Engineer: The target is a heavy-metal-associated domain-containing protein from Bacillaceae: MTEELTLYIKEAVDRSSIQNLESLLLKLNGVERALVDTQDGEVKITYDTNRISSTDVEETIRQNGFYLS

The starting antibody Fv is: VH: QVQLQQSGPEVVKPGASVKMSCKASGYNFRVYQTHWVRQKPGQGLDWIGYILPIADFTDYDEKFKGKATLTSDTSTSTAYMELSSLRSEDTAVYYCARLDYGPGGPPAYDYWGQGTLVTVSS VL: DIVMTQSPDSLAVSLGERVTMNCKSSQSVYSSHHKRNLLAWYQQKPGQSPKLLIYWASTRASGVPDRFSGSGSGTDFTLTISSVQAEDVAVYYCQQSGKGYTFGGGTKLEIK

Modelled complex:
Amino acid sequence: MTEELTLYIKEAVDRSSIQNLESLLLKLNGVERALVDTQDGEVKITYDTNRISSTDVEETIRQNGFYLS
Amino acid sequence: QVQLQQSGPEVVKPGASVKMSCKASGYNFRVYQTHWVRQKPGQGLDWIGYILPIADFTDYDEKFKGKATLTSDTSTSTAYMELSSLRSEDTAVYYCARLDYGPGGPPAYDYWGQGTLVTVSS
Amino acid sequence: DIVMTQSPDSLAVSLGERVTMNCKSSQSVYSSHHKRNLLAWYQQKPGQSPKLLIYWASTRASGVPDRFSGSGSGTDFTLTISSVQAEDVAVYYCQQSGKGYTFGGGTKLEIK
């Protein structure tokens, strides 16, 4: 079952940091799409709930150097 | 309570392979990078590579591509490293370490295993 | 591939003396994303695994005594021990994590 998760990162990020975060998210087994908005730090993640939980997505983001609000 | 427990020492002949383990406890193993570091006798620290279990993703320093293979088993919270085609210069202690990149923290190794000594002798 | 150079290779001091050791990177290790230097210091006592001392160039890790401090920015970094104790006998390594994960060659500290 495919769902969308919306998260916000606290720090202003540049283009390379956005690309790194999107690349990280797309490596996760079960993540299908990931888009980060540089203006407000919104992160929209499309994922398969049978393969990955939203909690694990959030913890992975945190443990790889991003602050979520 | 965070702990990384590595497998015991290995003595092998040139040309052999060895697979060592790093069992994690006290944290969510699958969302942390586990890094591997070599220390030859009397020498400094060389980065080998890492694995991120939740992504089945590995990355290696160039000189270890084809020499080291990193895998993990999330059901047992264990990281593995296999070293192939061993030679005498591969004799070293091999450490695993957790990368702590949590809120406010840097990429830094906050917990290390005790090391696995691999001795390659003819 | 950032080369990390530590100096001196070794030093011997008396108990209670102030010690400095240096770490230089071939490129800046400053991260504009984190607004911090991606530089850590580790202590490795004889027969032990390395232990994290300092991260972000100047932040002490939990449980590390106040006598240890880190400073510097960009390419030039210093670890200082304000009053050396007997238990400080170790090799000290710097590490960058801005591009790859590269260690310096280490500085061995001994007590006279």

Analyst: Every structure and binding effect discussed here is a computational prediction, not a measurement.

Engineer: Numbering each chain sequentially, what does light-chain S32D do?

Analyst: Predicted binding is essentially unchanged, so the starting design remains the reference. Ser32, in CDR-L1, only grazes target Asp14, and aspartate finds no steady partner, suggesting that little depends on this contact.

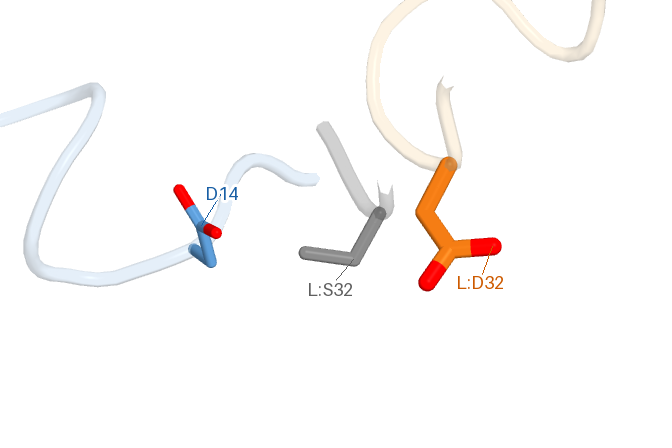
Light-chain S32D near target Asp14, with the old side chain gray, the new one orange and target residues blue. Dashes in these pictures mark polar contacts in a single prediction; some don't hold up in repeat predictions, and the text doesn't count them.

Engineer: What about heavy-chain L52F/G104F with light-chain H33N?

Analyst: That design is predicted to bind much more weakly. In the reference, Leu52 in CDR-H2 and Gly104 in CDR-H3 brush target Leu24 and Tyr67, respectively. His33 in CDR-L1 packs against target Glu11, Ser17 and Phe66 and hydrogen-bonds to Ser17. The variant has no reliable pose, and the three edits cannot be separated here.

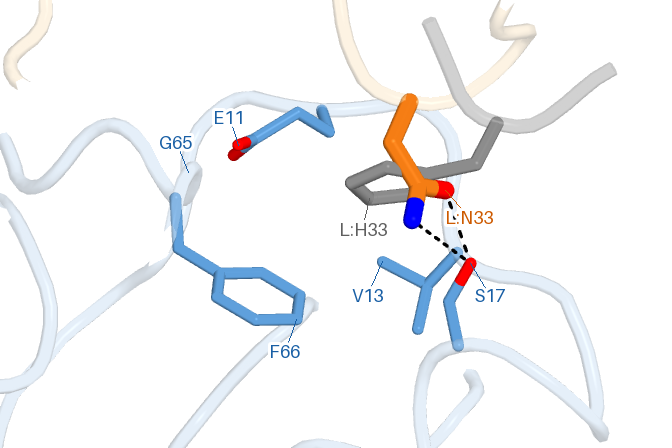
Light-chain H33N with target Glu11, Val13, Ser17, Gly65 and Phe66.

Engineer: And heavy-chain Y32F?

Analyst: It leaves predicted binding about level, and the reference stands. This CDR-H1 tyrosine both packs against and hydrogen-bonds to target Gln63. Phenylalanine keeps only the packing, so the hydroxyl seems dispensable.

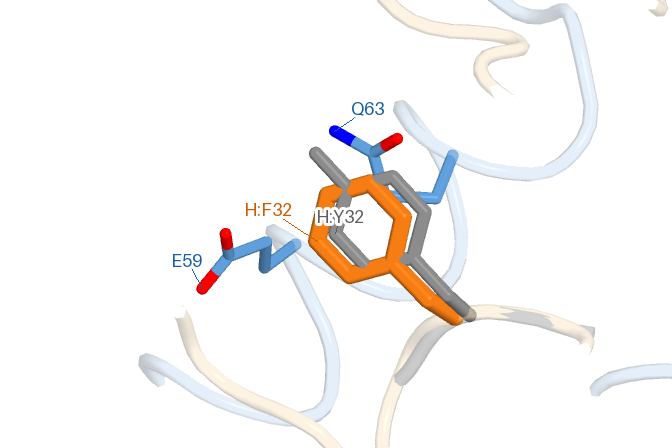
Heavy-chain Y32F with target Glu59 and Gln63.

Engineer: How does light-chain S32I fare?

Analyst: It is predicted to bind about as tightly as the reference, which stays. Like aspartate, isoleucine gives up serine's faint contact with target Asp14. Neither charge nor hydrophobic bulk appears to matter much there.

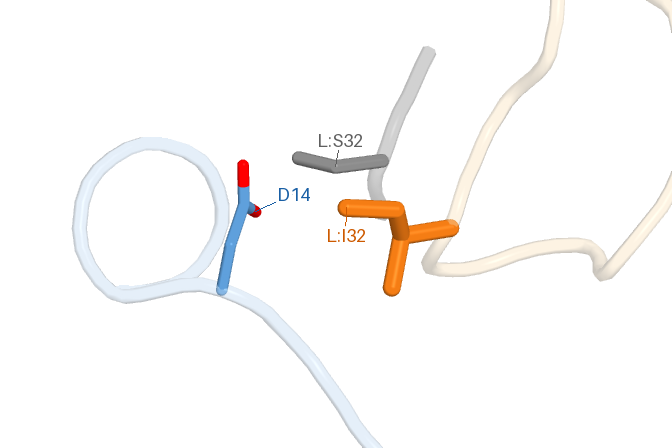
Light-chain S32I near target Asp14.

Engineer: What does heavy-chain L52F do alone?

Analyst: It is predicted to diminish binding, though less than the triple edit did. Leucine only just reaches target Leu24, and phenylalanine yields no trustworthy pose. A rigid ring may not fit against that helix.

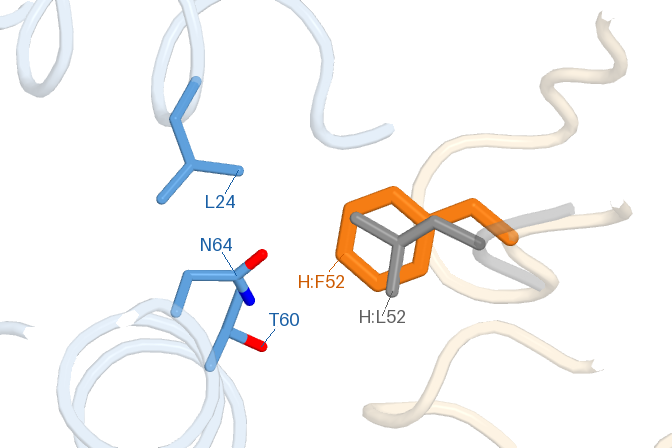
Heavy-chain L52F with target Leu24, Thr60 and Asn64.

Engineer: What happens with heavy-chain V31S?

Analyst: The design is predicted to bind far more weakly. Val31, in CDR-H1, rests against Glu59 on a target helix. Serine's pose is uncertain, but being smaller and polar, it plausibly cannot replace valine's packing.

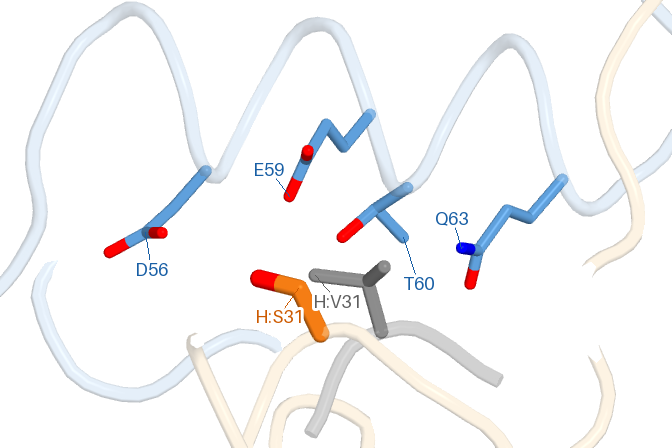
Heavy-chain V31S with target Asp56, Glu59, Thr60 and Gln63.

Engineer: And heavy-chain G104I?

Analyst: Predicted binding holds steady, so the reference is kept. Isoleucine skims target Tyr67 just as glycine does. There seems to be room for a side chain, but it adds no real packing.

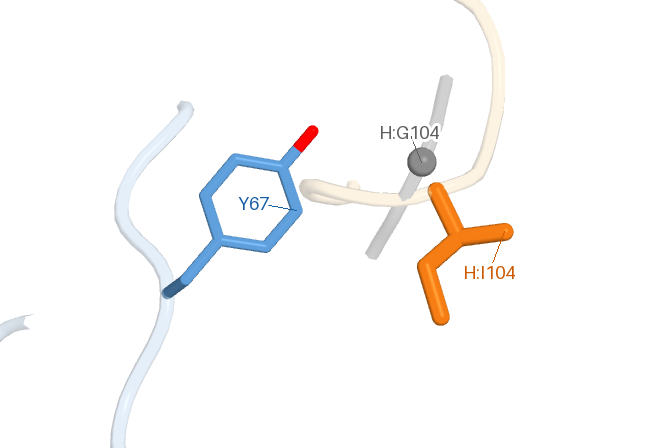
Heavy-chain G104I near target Tyr67.

Engineer: What comes of heavy-chain Q33L/D56Y?

Analyst: The pair is predicted to diminish binding sharply. Gln33 in CDR-H1 hydrogen-bonds to target Asn64, which leucine's side chain cannot do, and Asp56 in CDR-H2 lightly touches target Asn29. With no dependable pose for the variant, either edit or both could be responsible.

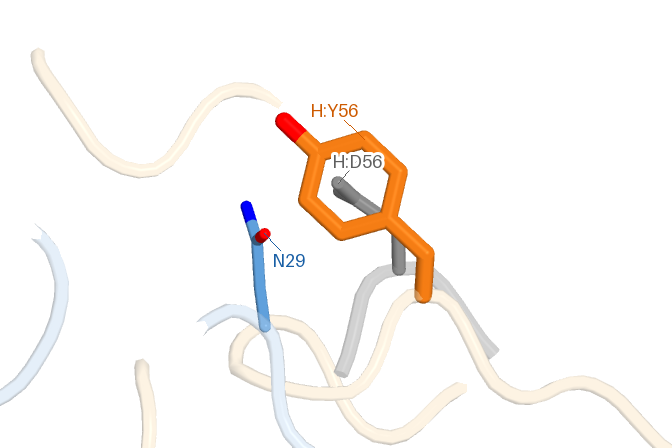
Heavy-chain D56Y near target Asn29.

Engineer: What about heavy-chain V31K?

Analyst: It is predicted to bind more weakly. Lysine might seem to suit acidic target Glu59, but no convincing pose emerges. Taken with serine, this suggests the position prefers a compact hydrophobic side chain.

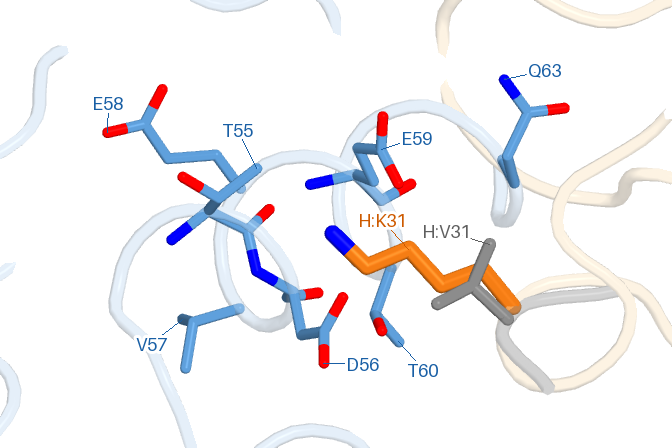
Heavy-chain V31K laid onto the reference pose, with target residues Thr55 through Thr60 and Gln63.

Engineer: How about heavy-chain R30Y/F57L/Y101M?

Analyst: This design is predicted to bind more tightly and becomes the reference. In CDR-H1, Arg30's salt bridge to target Asp56 gives way to tyrosine's slight contact with target Asn29 and Asp56. In CDR-H2, Leu57 only grazes target Lys27, where phenylalanine packed. In CDR-H3, Met101 keeps tyrosine's packing on target Gln63 and Asn64, but not Gly65.

Elsewhere, heavy-chain Ile54 gains a backbone hydrogen bond to target Asn29, and heavy-chain Pro103 packs against target Arg62. Heavy-chain Gln33 and light-chain His33 lose their bonds to target Asn64 and Ser17. The loops may be settling differently, but no single edit can take the credit.

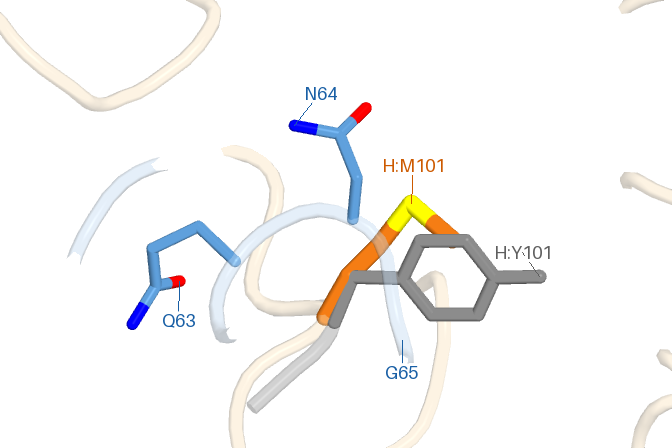
Heavy-chain Y101M with target Gln63, Asn64 and Gly65.

Engineer: On that background, what does heavy-chain D100Y do?

Analyst: It is predicted to boost binding and is carried into the reference. Aspartate and tyrosine alike make only marginal contact with target Gln63 from this CDR-H3 position, so the contacts do not explain the gain.

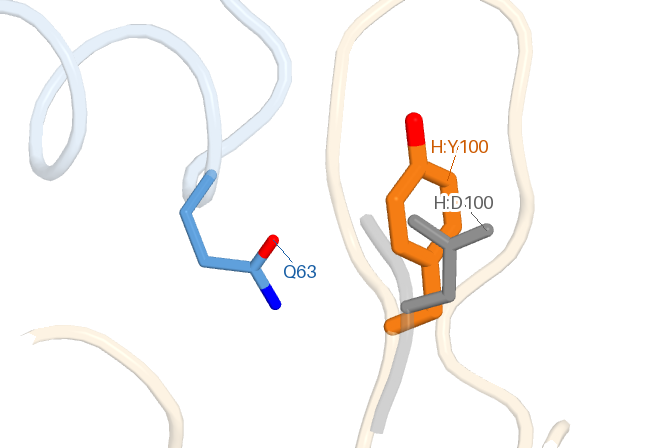
Heavy-chain D100Y near target Gln63.

Engineer: And heavy-chain Y30W?

Analyst: That design is predicted to bind more weakly, so Tyr30 stays. Tryptophan packs against and hydrogen-bonds to target Asp56, whereas tyrosine merely brushes it and target Asn29. The added contacts leave the loss unexplained.

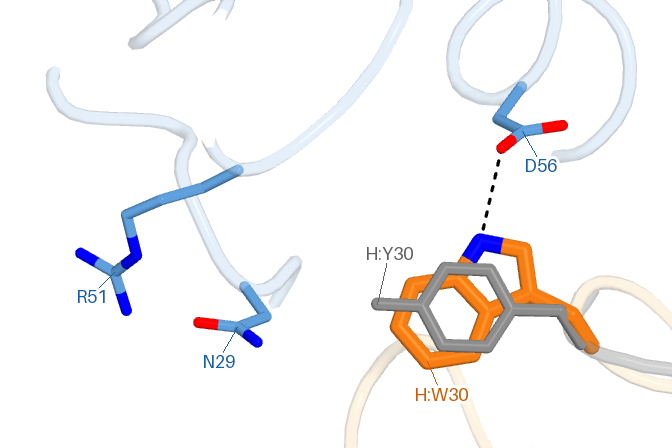
Heavy-chain Y30W with target Asn29, Arg51 and Asp56.

Engineer: What follows from heavy-chain D56I/Y100W?

Analyst: Together they are predicted to diminish binding, and neither is kept. In the current reference, heavy-chain Asp56 hydrogen-bonds to target Asn29, and heavy-chain Tyr100 grazes target Gln63. Neither replacement holds a steady contact. Also lost are heavy-chain Ile54's backbone bond to target Asn29, heavy-chain Met101's backbone bond with target Gly65, and heavy-chain Pro103's packing on target Arg62. Both loops appear to loosen, though the edits' shares are unknown.

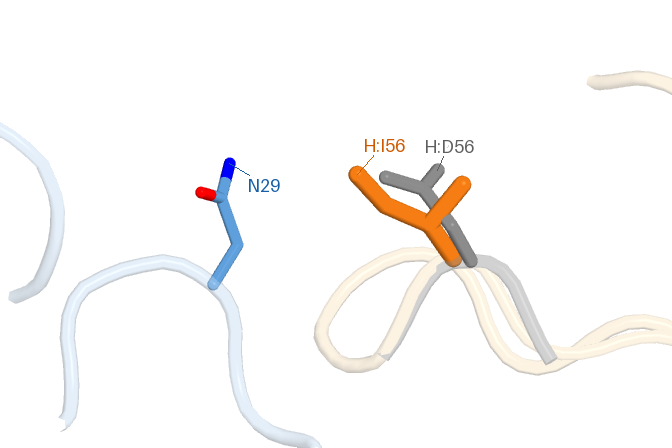
Heavy-chain D56I near target Asn29.

Engineer: What about heavy-chain G102Y?

Analyst: It is predicted to bind more tightly, giving a new reference. This CDR-H3 glycine barely reaches target Arg62, Gln63 and Gly65. Tyrosine packs along target Glu59, Arg62 and Gln63 and hydrogen-bonds to Glu59, while its backbone and that of heavy-chain Met101 bond to target Gln63. The ring probably covers these long side chains' carbon stems, with its hydroxyl suiting their polar tips.

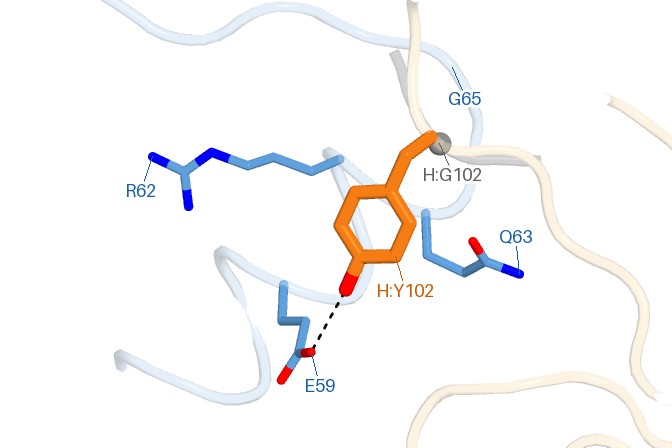
Heavy-chain G102Y with target Glu59, Arg62, Gln63 and Gly65.

Engineer: And heavy-chain P107K with light-chain H34F?

Analyst: The combination is predicted to boost binding, and both edits join the reference. Neither proline nor lysine at this CDR-H3 position steadily touches the target. In CDR-L1, Phe34 packs on target Gly65, which histidine by now only skims, and light-chain His33 gains a hydrogen bond to target Asn64's backbone. A flat ring could suit glycine's exposed backbone, but an indirect effect of lysine cannot be excluded.

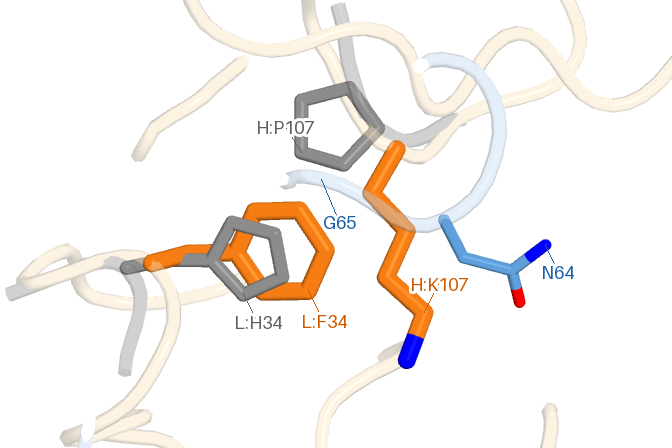
Light-chain H34F and heavy-chain P107K, with target Asn64 and Gly65.

Engineer: Which design is best overall?

Analyst: That last one, carrying heavy-chain R30Y/F57L/D100Y/Y101M/G102Y/P107K and light-chain H34F. It is predicted to bind far more tightly than the start, with a confidently modelled interface.

Its sequence is: VH: QVQLQQSGPEVVKPGASVKMSCKASGYNFYVYQTHWVRQKPGQGLDWIGYILPIADLTDYDEKFKGKATLTSDTSTSTAYMELSSLRSEDTAVYYCARLYMYPGGPKAYDYWGQGTLVTVSS VL: DIVMTQSPDSLAVSLGERVTMNCKSSQSVYSSHFKRNLLAWYQQKPGQSPKLLIYWASTRASGVPDRFSGSGSGTDFTLTISSVQAEDVAVYYCQQSGKGYTFGGGTKLEIK

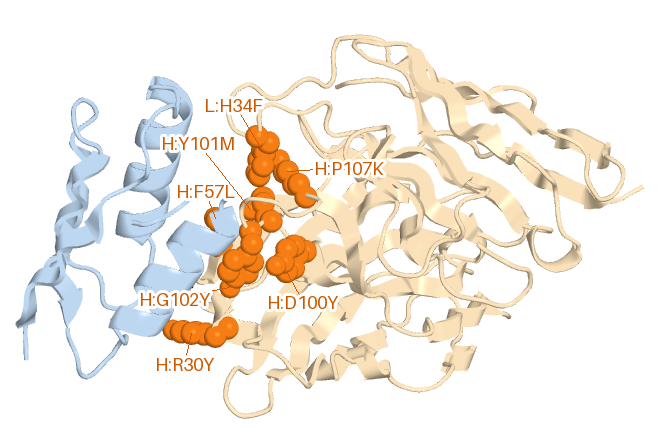
The final complex, with the target pale blue, the binder pale orange and side chains that differ from the start as orange spheres.

Engineer: So what does this target want from a binder?

Analyst: The predictions favor covering the target helix from Asp56 to Asn64 and the loop after it. On the heavy chain, that means compact, hydrophobic Val31 against target Asp56 and Glu59, polar Asn28 bonding to both, and an aromatic ring at 32 against target Gln63. In CDR-H3, Met101, Tyr102 and Pro103 supply packing, while backbone hydrogen bonds reach target Gln63, Gly65 and Tyr67. Tyrosine is favored over glycine at 102 and, for unclear reasons, over aspartate at 100.

On the flanks, heavy-chain Ile54 and Ala55 offer nonpolar packing around target Leu28, and heavy-chain Asp56 bonds to target Asn29. The rings of light-chain His33 and Phe34 cover target Phe66 and Gly65.

The predictions disfavor heavy-chain serine or lysine at 31, phenylalanine at 52 and tryptophan at 30. Replacing heavy-chain Asp56 or light-chain His33 also looks risky, though both appear only in combined edits. The single edits at light-chain 32 and heavy-chain 104 offer little, and an extra contact does not by itself mean tighter predicted binding.